The target was a DUF6894 family protein from Sphingomonas, possibly a single domain of it.

Target sequence: MSRYYFHREGAGDTSDPAGAELPDDGAVREWAKREALILGIEQIRQQGRLVLGSRVTVTDEDGAEVARVCVGDAIEVHE

Starting antibody Fv, with its heavy chain (HC) and light chain (LC) each numbered sequentially: VH: EVQLVESGGGLVQPGGSLRLSCAASGFTIRVYIIHWVRQAPGKGLEWVASIISKGIPISYADSVKGRFTISADTSKNTAYLQMNSLRAEDTAVYYCARELFENRGETIYFYMAFDYWGQGTLVTVSS VL: DIQMTQSPSSLSASVGDRVTITCRASQSIDDELAWYQQKPGKAPKLLIYSTDNLQSGVPSRFSGSRSGTDFTLTISSLQPEDFATYYCQQAYTYPLTFGQGTKVEIK

All structures and effects on binding described here came from computation, and none was measured in an experiment.

The first variant, with phenylalanine in place of HC Glu106 in CDR-H3, scored below the starting design. The glutamate had formed a backbone-to-backbone hydrogen bond with target Leu52, whereas the variant could not be placed on the target with confidence. Phenylalanine has the same backbone groups, so the side chain may have mattered indirectly, perhaps through the shape of the loop. The starting sequence remained the working design.

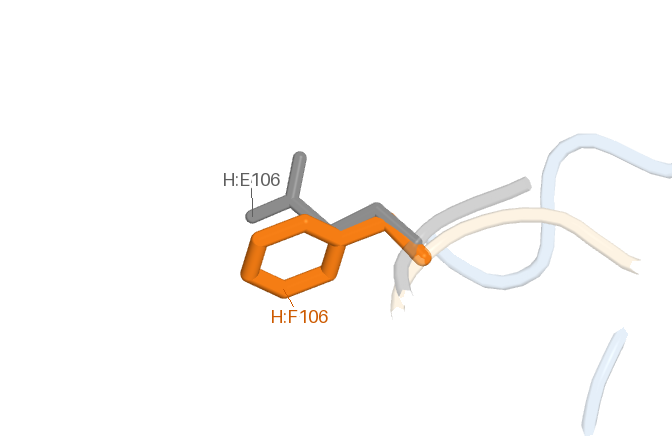
Phenylalanine in place of HC Glu106, with the old side chain gray and the new one orange; target residues, blue in the close-ups, are too distant to appear here. Each close-up shows one of several predicted models, with close polar atoms joined by dashes; the discussion ignores those that don't recur across predictions.

Lysine in place of HC Ile56, in CDR-H2, scored about level with the working design. Both side chains lay against Leu37 and Ile41 in a target helix. Lysine carries its charge at the end of a long hydrocarbon stem, which could plausibly stand in for isoleucine on this nonpolar surface. The substitution was not kept.

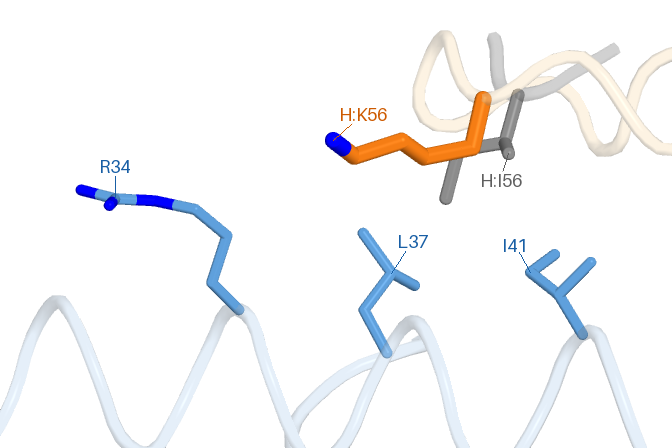
Lysine in place of HC Ile56, beside target Arg34, Leu37 and Ile41.

With arginine in place of HC Asn103, in CDR-H3, the variant scored above the working design. The asparagine had made no lasting contact with the target. The longer arginine just grazed target Leu52 and Val77, and elsewhere HC Ile52 gained packing against target Ile44. Extra reach may have helped, although such light contacts explained the gain only in part. Arg103 was carried forward.

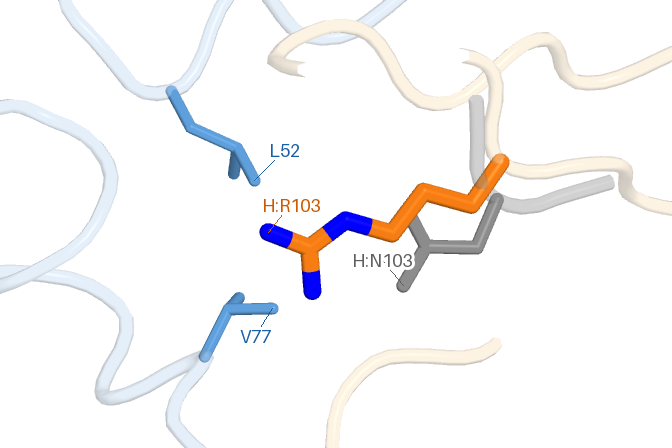
Arginine in place of HC Asn103, with target Leu52 and Val77.

Aspartate in place of HC Tyr109, further along the same loop, also scored above the working design. The tyrosine had rested against Arg49 in a target strand, and the aspartate formed a salt bridge with that residue. An aromatic ring can be a reasonable neighbor for arginine, but a carboxylate offers both an opposite charge and hydrogen bond acceptors, which probably suited this site better. Asp109 joined Arg103 in the working design.

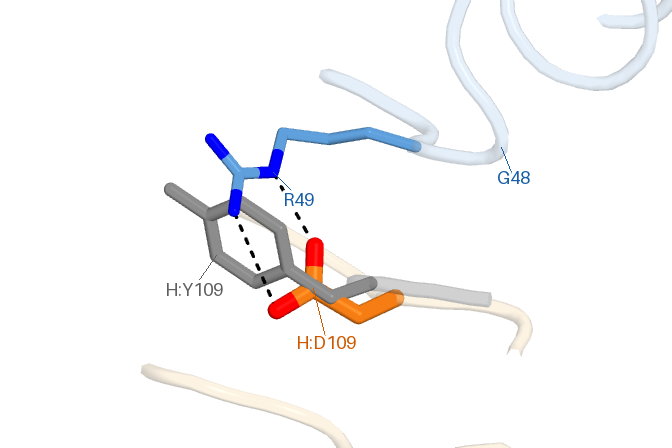
Aspartate in place of HC Tyr109, with target Gly48 and Arg49.

Threonine in place of LC Asn53, in CDR-L2, left the score essentially unchanged. Neither residue made steady contact with the target, so this exchange of small polar side chains had little to act on. The asparagine stayed.

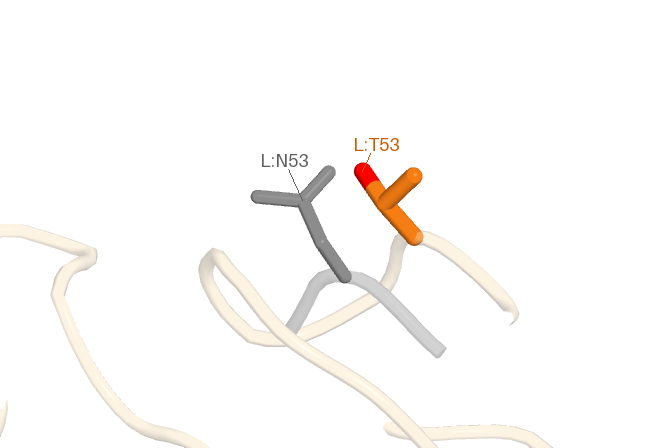
Threonine in place of LC Asn53, with no target residue near enough to be drawn.

A variant with tryptophan in place of HC Pro57, in CDR-H2, scored neither clearly above nor clearly below the working design. The proline had only brushed target Arg45, while the large indole ring packed against both Ile41 and Arg45. HC Val31 also picked up target Val77 and HC Ile56 picked up target Leu37, but HC Phe110 lost its packing on target Gly48. The added contact brought no net predicted benefit, perhaps because gains and losses offset each other, and the proline was retained.

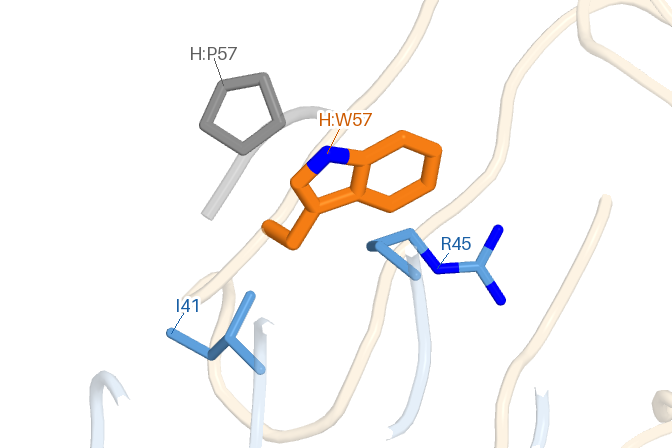
Tryptophan in place of HC Pro57, with target Ile41 and Arg45.

Alanine in place of HC Ile108, in CDR-H3, scored far below the working design. The isoleucine had made a backbone-to-backbone hydrogen bond with target Leu50 and set its side chain against Leu50, Leu52 and Val77. With alanine, no reliable bound arrangement emerged. A lone methyl group probably could not fill this hydrophobic patch, and the substitution was dropped.

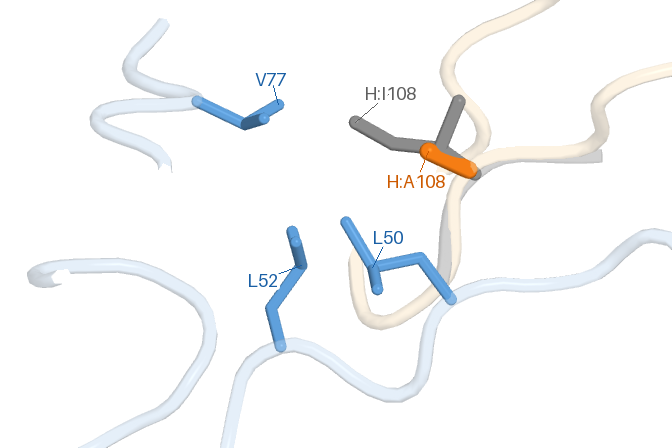
Alanine in place of HC Ile108, with target Leu50, Leu52 and Val77.

Leucine in place of HC Ile108 likewise fell far below the working design. It preserved the backbone hydrogen bond to target Leu50 and packed on the same Leu50, Leu52 and Val77, so the contacts did not explain the loss. One possibility was shape: isoleucine branches at the beta carbon, which favors an extended backbone, and neither leucine nor alanine does. Nonpolar bulk alone was apparently insufficient, and Ile108 stayed.

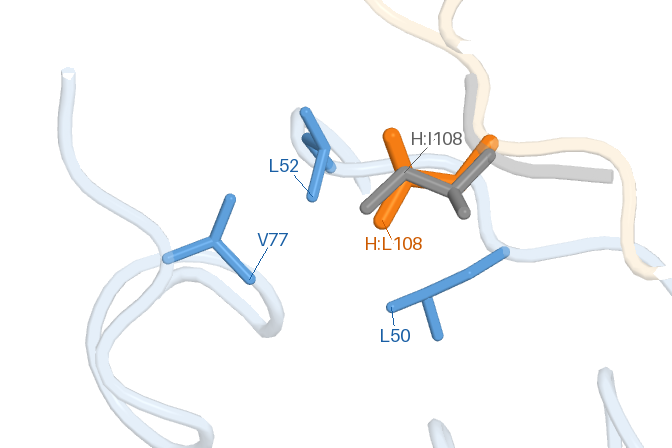
Leucine in place of HC Ile108, with target Leu50, Leu52 and Val77.

Putting tyrosine in place of HC Phe110, also in CDR-H3, gave a variant that scored below the working design. The phenylalanine had packed on target Ile44, Gly48 and Leu50, with a backbone-to-backbone hydrogen bond to Gly48. Tyrosine kept all of this except the packing on Leu50, and the antibody shifted on the target. HC Ile56 gained contact with target Leu37, the HC Ile58 backbone hydrogen bonded to target Arg45, and HC Arg103 reached target Glu79, while HC Val31 lost target Ile75. The added hydroxyl may have fitted poorly in these largely nonpolar surroundings. It was not adopted.

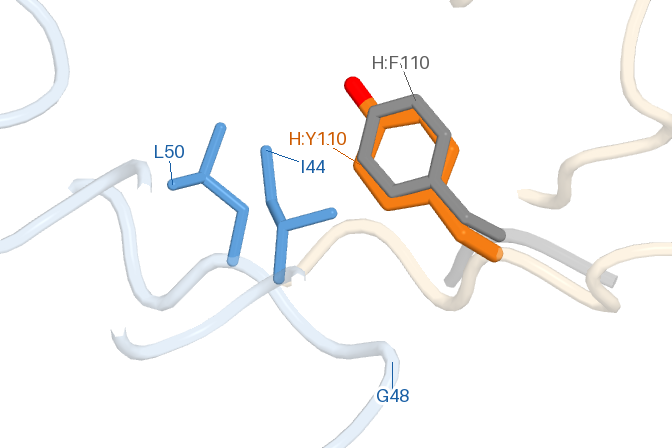
Tyrosine in place of HC Phe110, with target Ile44, Gly48 and Leu50.

The variant with leucine in place of HC Phe110 scored far below the working design. Leucine retained the hydrogen bond and the packing partners of phenylalanine and even added target Arg49. Again the antibody shifted, bringing HC Ile56 onto target Leu37 and HC Ile58 onto target Ile44, with an Ile58 backbone hydrogen bond to target Arg45. These gains gave no account of the drop. Taken with the tyrosine result, it suggested that the site preferred a flat aromatic ring, ideally one without a polar tip. Phe110 was retained.

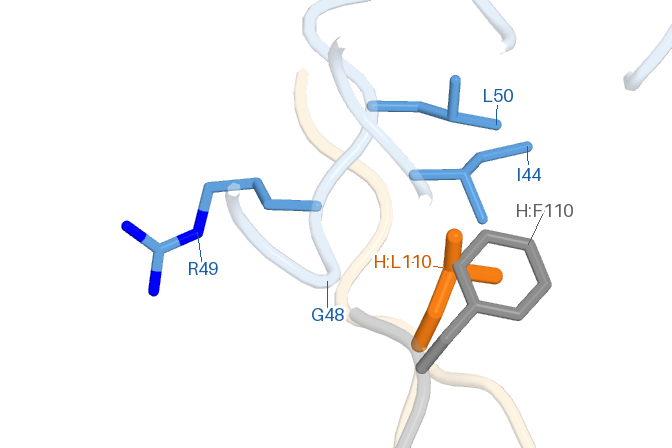
Leucine in place of HC Phe110, with target Ile44, Gly48, Arg49 and Leu50.

Serine in place of HC Asp109 scored below the working design. The salt bridge to target Arg49 disappeared, leaving only glancing contact with Gly48 and Arg49. Since both the small serine and the large tyrosine had ranked beneath aspartate, the negative charge seemed the likeliest source of its advantage. Asp109 stayed.

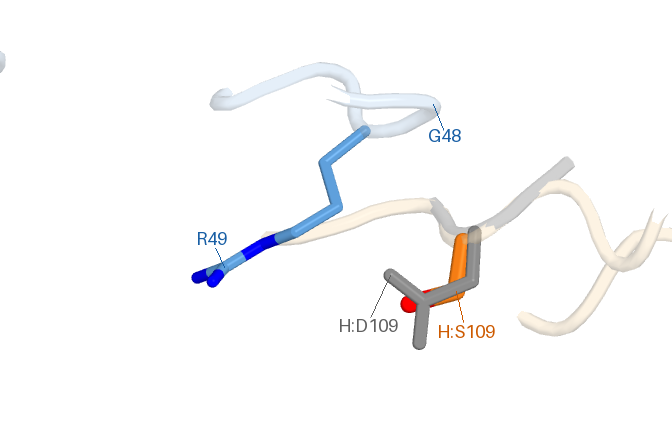
Serine in place of HC Asp109, with target Gly48 and Arg49.

With aspartate in place of HC Thr107, in CDR-H3, the score dropped far below that of the working design. The threonine had packed on target Arg49 and Val51. Aspartate still touched Arg49, but formed no salt bridge and lost Val51. Threonine's methyl group and beta branching probably suited this stretch of target strand, whereas a second carboxylate near Asp109 may have gone without a proper partner. The threonine was kept.

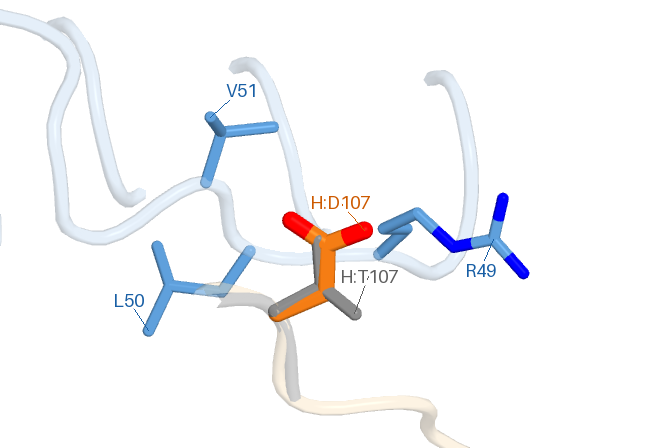
Aspartate in place of HC Thr107, with target Arg49, Leu50 and Val51.

Methionine in place of HC Arg103 scored far below the working design. In that design the arginine packed against target Leu52, but methionine held no steady contact. A long, flexible side chain was evidently not enough, which pointed to a role for arginine's charged guanidinium group. Arg103 remained.

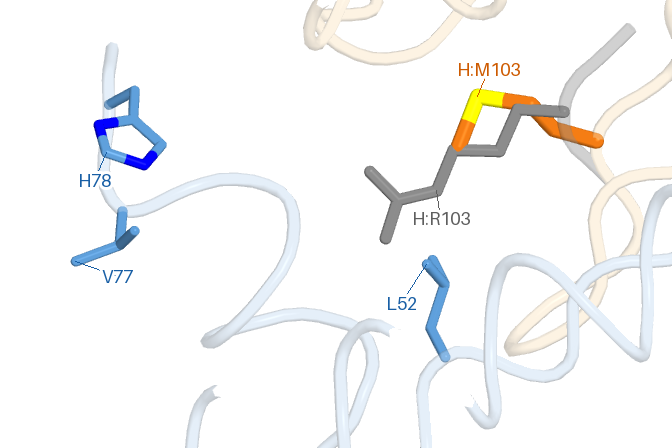
Methionine in place of HC Arg103, with target Leu52, Val77 and His78.

Aspartate in place of HC Lys54, in CDR-H2, scored above the working design. In the starting complex the lysine had formed a salt bridge with target Glu76, hydrogen bonded to the Ala74 backbone and packed on Ile75 and Glu76. By this stage, however, it only packed on target Leu37, so the substitution had no salt bridge to break. Aspartate lay against target Ile41 instead, a pairing that did not itself explain the gain. The shorter side chain may have let the antibody settle differently, since HC Arg103 now formed a salt bridge with target Glu76. Asp54 entered the working design.

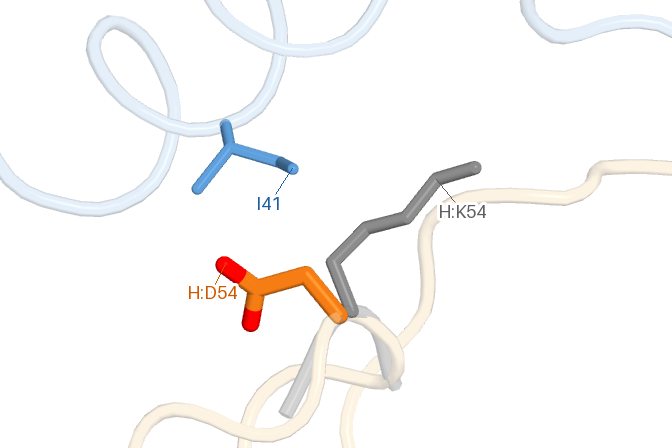
Aspartate in place of HC Lys54, with target Ile41 and the previous binder superimposed on the new pose.

Methionine in place of HC Arg103, tried again with Asp54 present, scored far below the new working design. Here the arginine both packed on target Leu52 and paired with Glu76, and the methionine variant yielded no trustworthy pose. A neutral side chain could not supply that salt bridge, although the earlier methionine result implied that arginine mattered even before the bridge appeared. The substitution was again set aside.

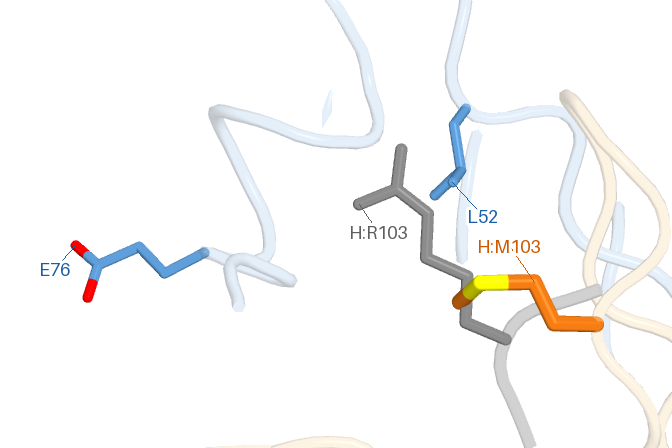
Methionine in place of HC Arg103 in the Asp54 background, with target Leu52 and Glu76.

Isoleucine in place of HC Arg103 also landed far below the working design. Arginine's contacts with target Leu52 and Glu76 gave way to a complex that could not be modelled with confidence. Asparagine, methionine and isoleucine had all ranked beneath arginine, consistent with a preference for length and positive charge together. Arg103 was kept.

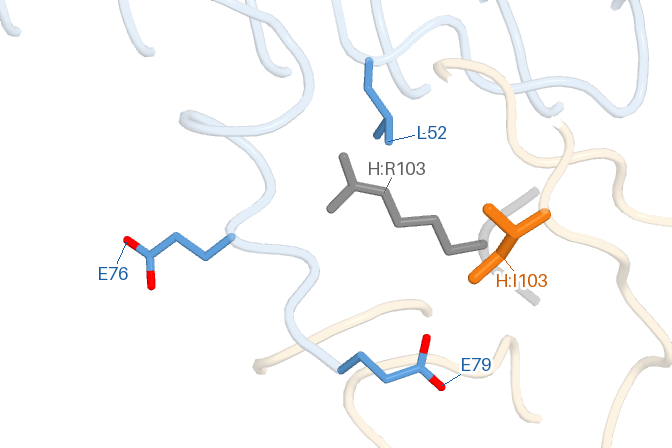
Isoleucine in place of HC Arg103, with target Leu52, Glu76 and Glu79.

The best design overall carried HC Asp54, Arg103 and Asp109. It scored far above the starting design, and its interface was predicted with moderate confidence.

Final sequence: VH: EVQLVESGGGLVQPGGSLRLSCAASGFTIRVYIIHWVRQAPGKGLEWVASIISDGIPISYADSVKGRFTISADTSKNTAYLQMNSLRAEDTAVYYCARELFERRGETIDFYMAFDYWGQGTLVTVSS VL: DIQMTQSPSSLSASVGDRVTITCRASQSIDDELAWYQQKPGKAPKLLIYSTDNLQSGVPSRFSGSRSGTDFTLTISSLQPEDFATYYCQQAYTYPLTFGQGTKVEIK

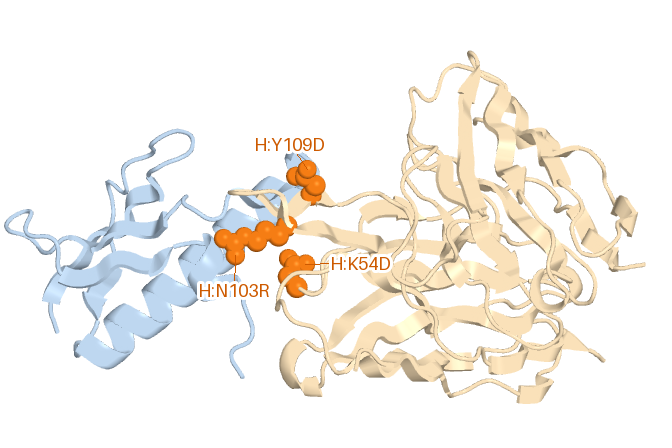
The whole final complex, with the target pale blue, the binder pale orange and side chains that differ from the start as orange spheres.

The predictions favored a heavy-chain interface built around CDR-H3, with the backbones of HC Glu106, Ile108 and Phe110 hydrogen bonded to target Leu52, Leu50 and Gly48. Along that stretch they favored glutamate over phenylalanine at HC 106, threonine at 107, beta-branched isoleucine at 108 against target Leu50 and Leu52, and a plain phenyl ring at 110 against target Ile44, Gly48 and Leu50. They also favored well-placed charges: an acid at HC 109 for target Arg49 and an arginine at HC 103 for target Glu76.

In the final model, HC residues 28 to 31 and 33 of CDR-H1 collectively met target Leu37, Ile41, Ile44 and Ile75 to Val77, though none was varied. CDR-H2 covered target Ile41 and Arg45, with aspartate preferred to lysine at HC 54 and some tolerance at 56 and 57. The changes to avoid, by these predictions, were a neutral residue at HC 103 or 109, an aspartate at 107, and even conservative-looking substitutions at 108 and 110.